# Mutating a helical minibinder against ribosome-binding factor A

The target is ribosome-binding factor A from Chloroflexota, a protein of a family that helps the small ribosomal subunit mature.

Target sequence: MNRRLDRINFTIRKILGEIISTDLSDPRLSSVISVTEVSTSPDLANASVYISVFLNEQTSDDVLKALSAASGKMQKLLSGRVRIRRIPKLTFFIDSHIDDGLRMDTLISDAIASDNK

Starting binder: SELLEIAEQGRIIGNHKIKNEKAKKLWNEIIDDIMKKIKEGKFDLKKEAKKLFRKLFKKAKGFSKKTRILLTNLLKMVFYNLYLEQRIQEKRNQ

Computed backbone of the complex, before any changes:
């Protein structure tokens, strides 16, 4: 297991999640967006960034288009916030599956039902 | 710890997106509750999620529909990220 890449992936995941939510003004990015996984190549040239979107009205395609359009800006913001040898080029993908282990809709339903005992 | 960093990320994002001052105070209270449980070292993610969604729905009844949806989605985001990090930490310890 490569611990250095694991730390780089966590750092990029955290900082990109903040950048997307607080530093970008594109209206297609107004939904609650989470960076769920980052996979950076060992030479640090490229990173695959997986996104989960908690939408009301926007499609996943709109979010991906906005992120792709902002990828250069995000690289620049990332370079000011992380200390790594090379800032990777960012490619964005939709994480189409929230893992079944948490089952957020079930947890929400249970919380409502408990109030009605 | 990475769990505390994720909770603090949730605080920052919520304080940026939430415009209603009372809703922002509720959000910070929820984040404080999460961080307290993480620091105690016995953070049962499913139990705490159920408890905090219940608290959110009870205390957010007076807010607009848009604000209630935003708070719900922010809380979903935080717990999903906490879940993912716990799975990563479990794999590291194997």
């Amino acid at each position: 297991m490569n611990r250095r890449l694991d730390r780089i992936n966590f750092t990029i995941r955290k900082i990109l999640g903040e950048i997307i939510s607080t530093d970008l003004s594109d209206p297609r990015l107004s939904s609650v967006i989470s960076v769920t996984e980052v996979s950076t190549s060992p030479d640090l040239a490229n990173a695959s960034v997986y996104i989960s979107v908690f939408l009301n009205e926007q499609t996943s395609d709109d979010v991906l288009k906005a992120l792709s359009a902002a990828s250069g800006k995000m690289q620049k913001l990332l370079s000011g916030r992380v200390r790594i040898r090379r800032i990777p080029k960012l490619t964005f993908f939709i994480d189409s599956h929230i893992d079944d282990g948490l089952r957020m809709d079930t947890l929400i339903s249970d919380a409502i039902a408990s109030d009605n005992k | 710890s990475e769990l505390l960093e994720i909770a603090e990320q949730g605080r920052i994002i919520g304080n940026h997106k939430i415009k209603n001052e009372k809703a922002k105070k509720l959000w910070n209270e929820i984040i404080d509750d999460i961080m307290k449980k993480i620091k105690e070292g016995k953070f049962d993610l499913k139990k705490e999620a159920k408890k905090l969604f219940r608290k959110l729905f009870k205390k957010a009844k007076g807010f607009s529909k848009k604000t209630r949806i935003l708070l719900t989605n922010l809380l979903k985001m935080v717990f999903y990220n906490l879940y993912l990090e716990q799975r990563i930490q479990e794999k590291r310890n194997q």

The starting design is a 94-residue minibinder that meets the target with three helices. Helix 1 lies along the target helix carrying Phe10, Lys14, Glu18 and Ser21. Helix 3 rests against the target's C-terminal stretch, around Leu102, Met104, Ile108 and Ile112. Helix 4 crosses the target's β-sheet and adjoining loops, at Val32, Ser34, Thr36 and Phe54.

All structures and binding effects here are a prediction model's best guesses, not measurements. Each design makes one mutation in the template, the best binder so far, and is compared with it.

## 1. Phe57 to Ala

Binder Phe57, on helix 3, lies against target Ile108 and Ile112. Cutting it back to Ala is computed to be neutral, and the starting design remains the template. Ala only grazes Ile112, while binder Arg54 settles against target Ala111 and binder Lys76 pairs with target Asp105. These gains may offset the missing ring, though other contacts lapse, including the hydrogen bond from binder Tyr80 to target Asp95.

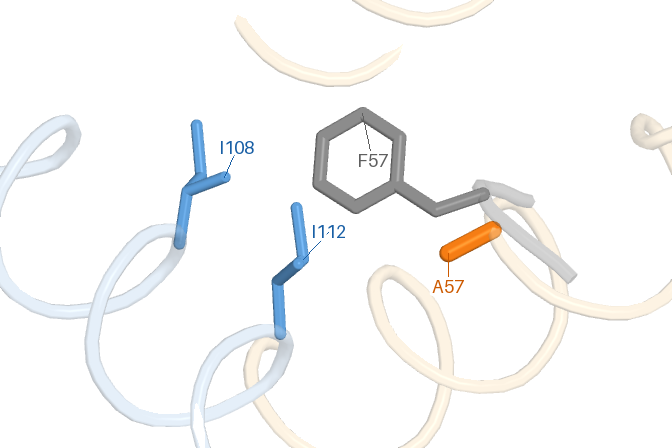
Phe57 to Ala near target Ile108 and Ile112, with the old side chain in gray, the new one in orange and target residues in blue. Each close-up shows one of several predicted models, with close polar atoms joined by dashes; the description keeps to bonds found in a majority of the models.

## 2. Arg54 to Ile

Binder Arg54, also on helix 3, brushes target Ala111 and Ser114. With Ile here, predicted binding is essentially unchanged, so the template stays. Ile does pack against Ala111, but so small a hydrophobic contact probably adds little.

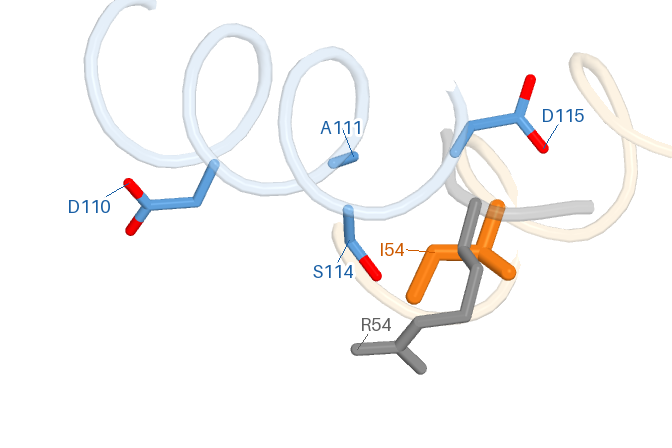
Arg54 to Ile, with target Asp110, Ala111, Ser114 and Asp115.

## 3. Lys17 to Gln

On helix 1, binder Lys17 lies against target Ser21 and Val32 and hydrogen-bonds to the backbone of Ser30 and Ser31. The Gln design is about as likely to bind, by the model, and is not kept. The shorter side chain gives up the loop and bonds to the Ser21 backbone instead, while binder Lys50 and Lys58 reach target Leu107 and Asp115. The exchange appears roughly even.

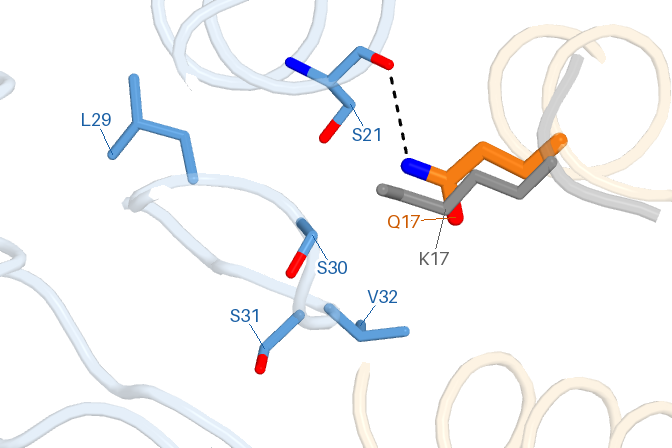
Lys17 to Gln, with target Ser21 and Leu29 through Val32.

## 4. Asn81 to Tyr

Binder Asn81, on helix 4, hydrogen-bonds to Ser34 in the target's sheet. Tyr in its place is predicted to destabilize the complex severely and is dropped. The model cannot place this binder with confidence, so there are no new contacts to trust. Perhaps the large ring has no room between helix and sheet.

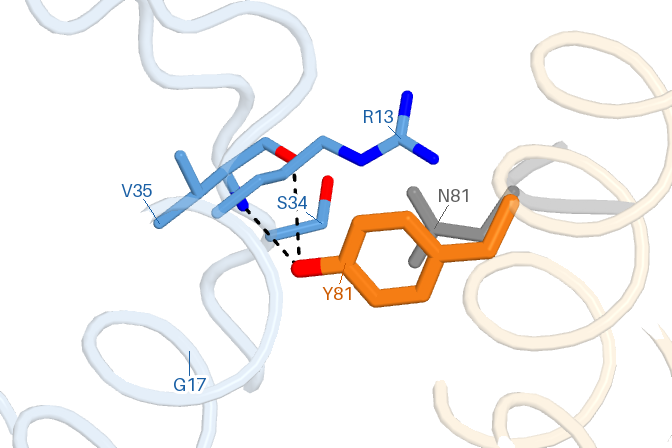
Asn81 to Tyr, with target Arg13, Gly17, Ser34 and Val35.

## 5. Asn81 to His

The same Asn, partner of target Ser34, now becomes His. This mutation is computed to be unfavorable, though less so than Tyr, and the template stands. His keeps the Ser34 hydrogen bond, so that bond alone is evidently not enough. Binder Tyr80 loses target Asp95, but that also happens without penalty in design 1. Size is the likelier explanation, since the larger ring fares worse.

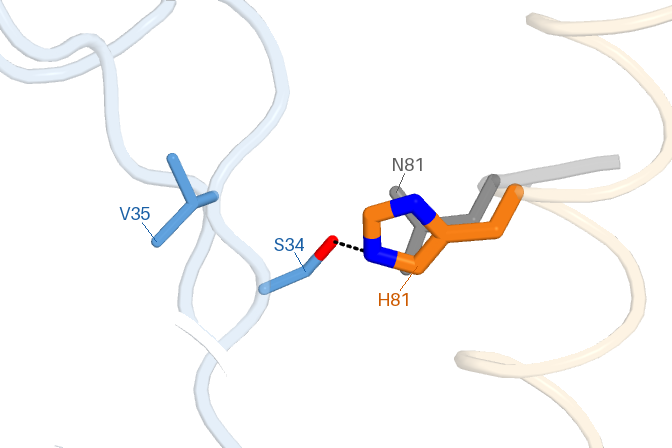
Asn81 to His, with target Ser34 and Val35.

## 6. Ile13 to Leu

Binder Ile13, on helix 1, sits against target Ser21. Its isomer Leu is predicted to diminish binding and is set aside. Leu still touches Ser21, and binder Tyr80 and Asn81 gain contacts with target His97 and Arg13, but binder Glu85 comes off target Phe10. Moving the side-chain branch may subtly alter how the helices seat.

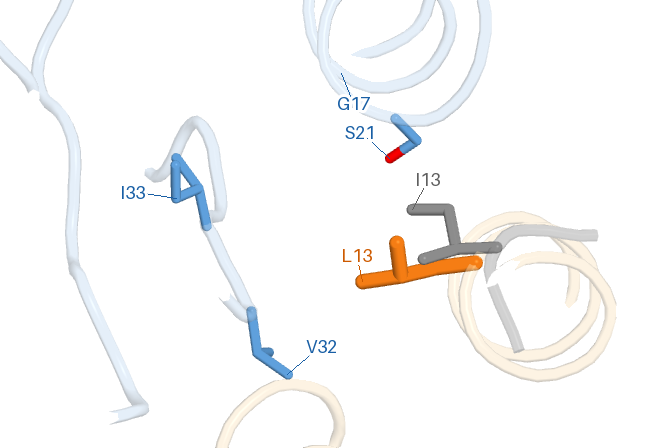
Ile13 to Leu, with target Gly17, Ser21, Val32 and Ile33.

## 7. Glu5 to His

Near the start of helix 1, binder Glu5 leans on target Phe10 and forms a salt bridge with Lys14. With His, the design is less likely to bind, by the model, so Glu stays. His holds no consistent contact with the target. Either the lost packing or the lost charge could be responsible, and this design cannot separate them.

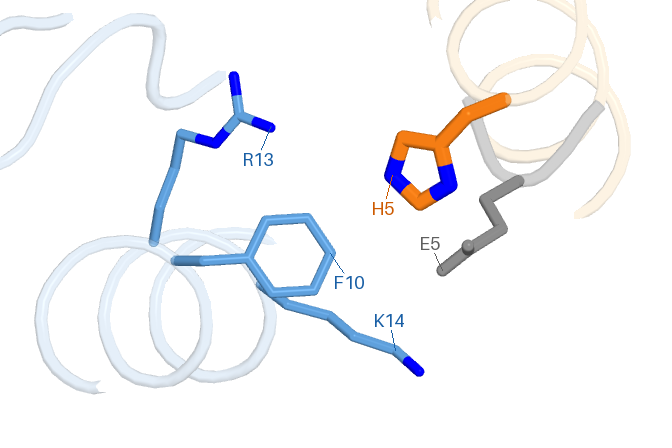
Glu5 to His, with target Phe10, Arg13 and Lys14.

## 8. Tyr80 to Arg

Binder Tyr80, on helix 4, contacts target Thr36 and Ile98 and hydrogen-bonds to Asp95 and the His97 backbone. Arg here is predicted to boost binding, and this design becomes the template. Arg keeps Ile98 and trades the other partners for packing against target Phe54 and a hydrogen bond to Ser52. Its long, flexible chain probably suits a site offering both greasy surface and a hydroxyl. Nearby target aspartates may also welcome the charge, although no salt bridge appears.

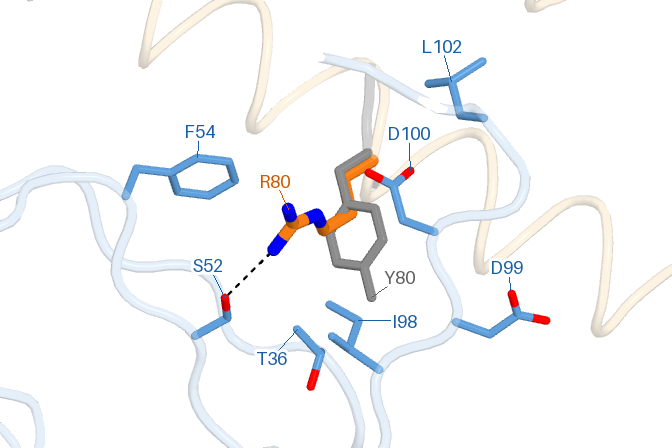
Tyr80 to Arg, with target Thr36, Ser52, Phe54, Ile98, Asp99, Asp100 and Leu102.

## 9. Ile69 to Glu

Binder Ile69, early in helix 4, only skims target Leu55. Changing it to Glu is predicted to leave the complex about as stable, and the Arg80 template is retained. Glu finds no lasting partner, and binder Arg54 slips off target Ser114. The position seems too peripheral to matter much.

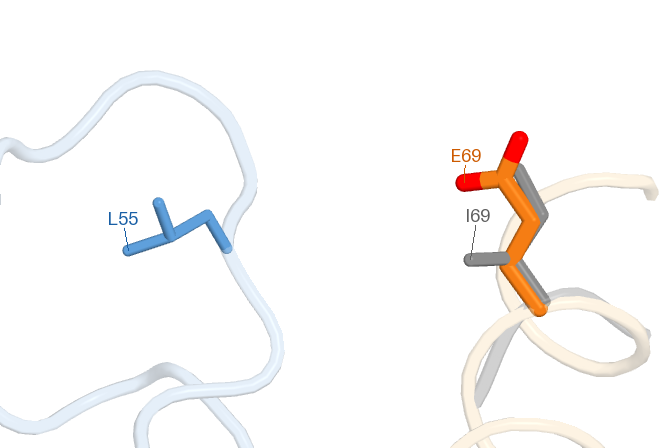
Ile69 to Glu, with target Leu55.

## 10. Ile88 to Arg

Toward the other end of helix 4, binder Ile88 makes glancing contact with target Arg13. Mutation to Arg is predicted to stabilize the complex, and the new template carries both Arg80 and Arg88. The longer side chain lies along target Arg13, hydrogen-bonds to the Thr36 backbone and forms a salt bridge with Glu37. These gains apparently outweigh the cost of bringing two positive charges together.

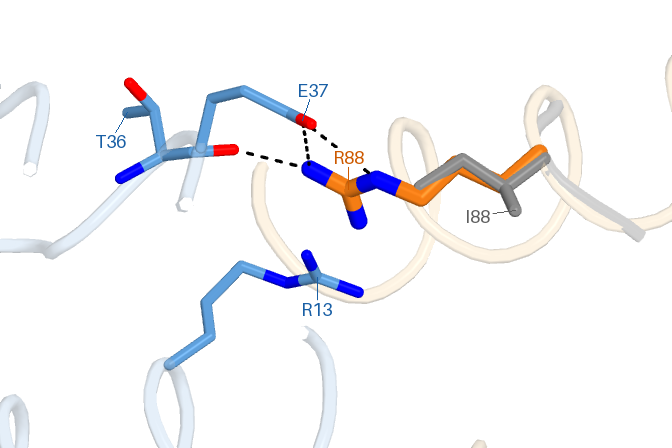
Ile88 to Arg, with target Arg13, Thr36 and Glu37.

## 11. Ile13 to Leu with Arg80 and Arg88 present

In this template, binder Ile13 touches target Glu18 as well as Ser21. Leu is computed to be strongly unfavorable here, and Ile is kept. Leu holds only Ser21. Binder His16 gains a bond to the Ser21 backbone, but binder Lys17 loses that residue, and binder Ile6 and Glu85 both leave target Phe10. The Glu85 loss recurs from design 6, suggesting that Ile's shape helps position the binder over Phe10.

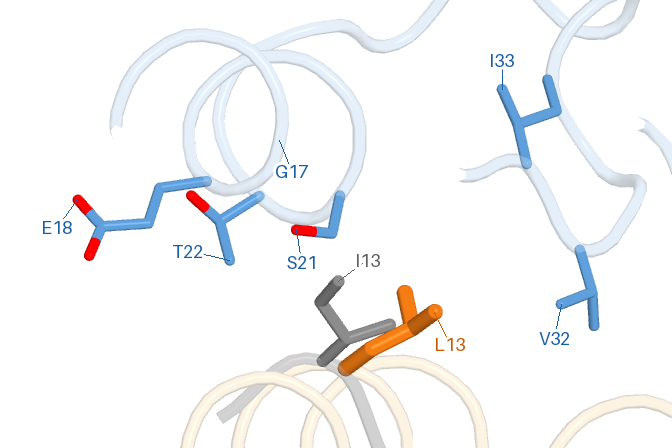
Ile13 to Leu, with target Gly17, Glu18, Ser21, Thr22, Val32 and Ile33.

## 12. Arg80 to Tyr

Binder Arg80, which bonds to target Ser52 and contacts Phe54 and Ile98, reverts to Tyr while Arg88 remains. The reversion is predicted to diminish binding sharply and is discarded. Tyr packs against Thr36, Phe54 and Ile98 and bonds to the His97 backbone, but misses Ser52. With packing so ample, Arg's advantage probably lies in that hydrogen bond or its charge.

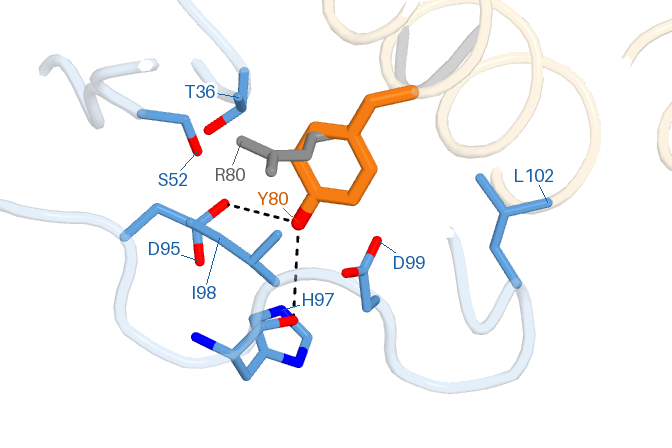
Arg80 to Tyr, with target Thr36, Ser52, Asp95, His97, Ile98, Asp99 and Leu102.

## 13. Arg80 to Glu

Next, Glu replaces the Arg that spans target Ser52, Phe54 and Ile98. This charge reversal is predicted to destabilize the complex, so Arg80 stays. Glu retains only Ile98, and binder Lys17 lets go of target Ser31 and Val32. Again the Ser52 bond and positive charge are missing, although the contacts do not explain why Glu costs less than Tyr.

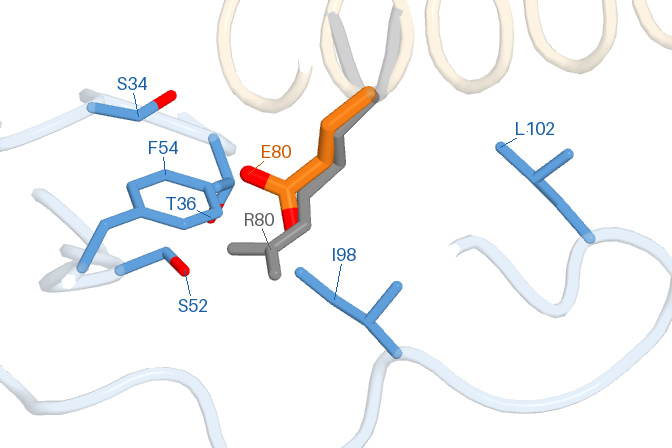
Arg80 to Glu, with target Ser34, Thr36, Ser52, Phe54, Ile98 and Leu102.

## 14. Glu5 to Arg

Binder Glu5 still lies against target Phe10 and pairs with Lys14. With Arg instead, the design is far less likely to bind, by the model, and the template is unchanged. Arg touches Lys14 but not Phe10. Binder Asn73 gains a bond to the target Phe54 backbone, yet Ile6, Gln9 and Ile13 all lose contacts along helix 1. Repulsion from the target's Lys14 plausibly loosens that helix.

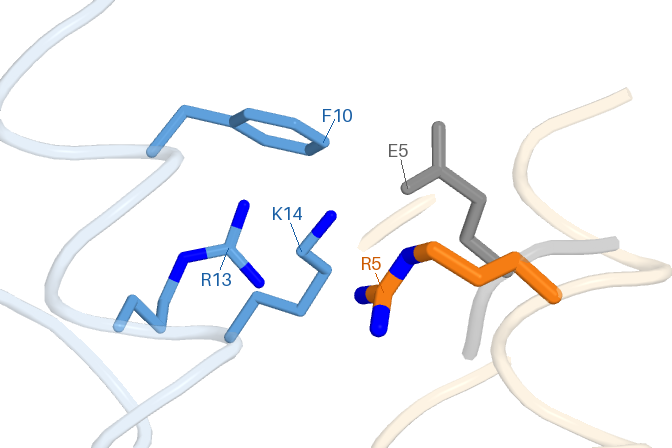
Glu5 to Arg, with target Phe10, Arg13 and Lys14.

## 15. Glu5 to Gln

Gln keeps the shape of binder Glu5 but removes the charge that pairs with target Lys14. The mutation is computed to make little difference, and Glu remains. Gln packs against both Phe10 and Lys14 without a salt bridge. The ion pair therefore looks dispensable, whereas Phe10 contact is what Glu and Gln share and His and Arg lack.

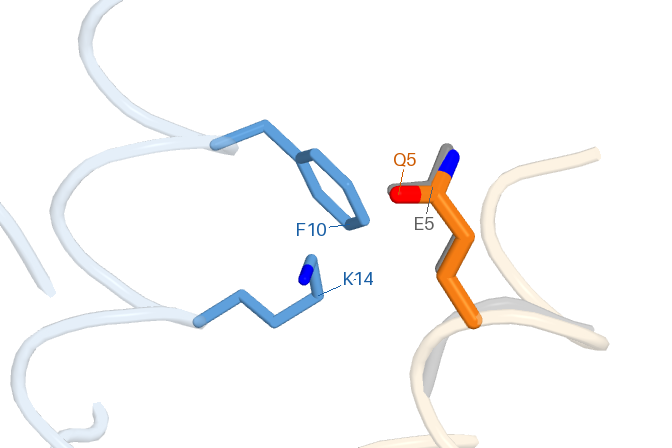
Glu5 to Gln, with target Phe10 and Lys14.

## 16. Leu84 to Val

Binder Leu84 sits between the template's two introduced arginines on helix 4, against target Thr36. Shortening it to Val is computed to be highly unfavorable, and Leu is retained. Val still meets Thr36, but binder Arg88 loses its packing against target Arg13, and binder Lys17 loses target Ser31 and Val32. Leu may set the spacing over the sheet, and β-branched Val is also a poorer helix former.

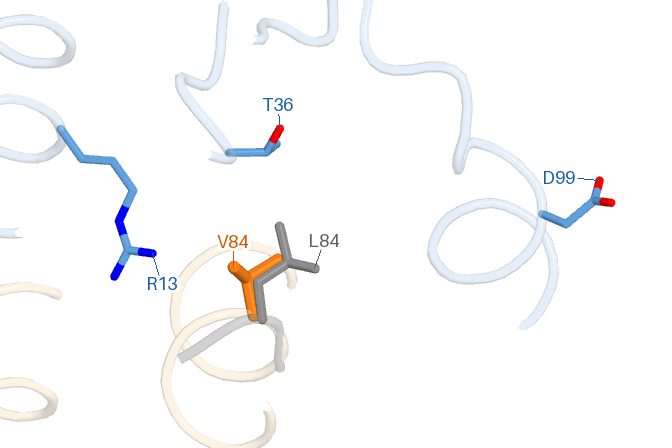
Leu84 to Val, with target Arg13, Thr36 and Asp99.

## 17. Arg88 to Thr

Binder Arg88 engages target Arg13, the Thr36 backbone and Glu37. Thr at this position is predicted to weaken the complex greatly and is not adopted. It makes no persistent target contact. Like the original Ile, it is probably too short to reach the strand and has no charge to offer Glu37.

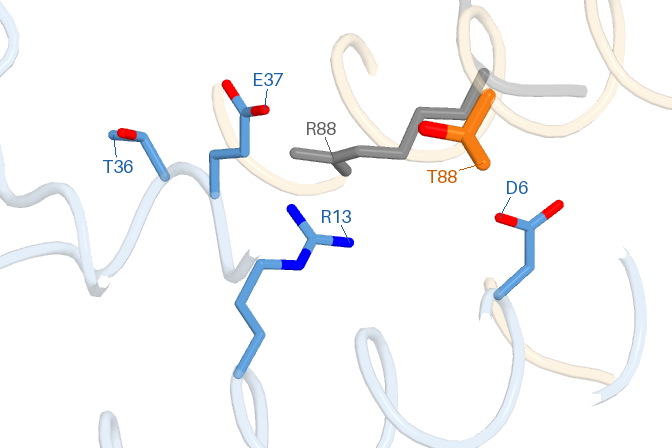
Arg88 to Thr, with target Asp6, Arg13, Thr36 and Glu37.

## The final design

The best binder is design 10, which carries Tyr80 to Arg and Ile88 to Arg. By the model, it is far more likely to bind than the starting design, and its interface is predicted with confidence.

Final binder: SELLEIAEQGRIIGNHKIKNEKAKKLWNEIIDDIMKKIKEGKFDLKKEAKKLFRKLFKKAKGFSKKTRILLTNLLKMVFRNLYLEQRRQEKRNQ

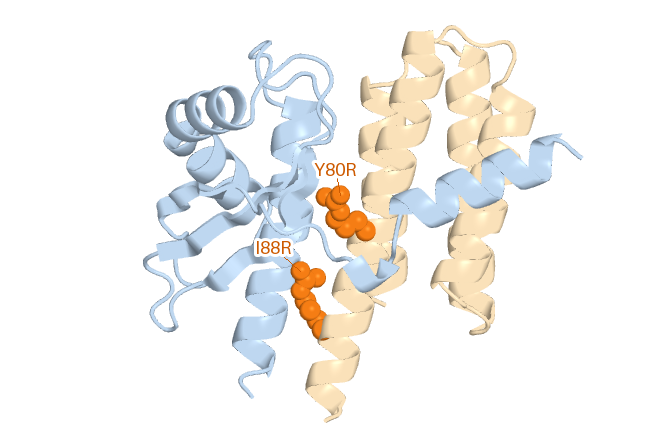
The final complex, with the target in pale blue, the binder in pale orange and the side chains that differ from the start as orange spheres.

## What this target wants from a binder

The predictions favor long, positively charged side chains on helix 4, facing the target's sheet. Binder Arg80 reaches target Ser52 while lying against Phe54 and Ile98, and binder Arg88 reaches Glu37 and the Thr36 backbone. Between them, the model prefers Leu to Val at 84, and small, polar Asn at 81, although Asn81 has no clear target contact in the final complex.

On helix 1, the predictions favor Ile at 13 and a side chain at 5 that rests on target Phe10, either Glu or Gln. Binder positions 17, 54, 57 and 69 each tolerate the one substitution tried. Other modelled contacts, such as binder Phe53, Lys76 and Met77 against the target's hydrophobic surface, remain untested.

The changes to avoid, by these predictions, are Tyr or Glu at 80, bulky rings at 81, shorter branched side chains at 84 and 88, Leu at 13, and His or Arg at 5, beside the target's Lys14.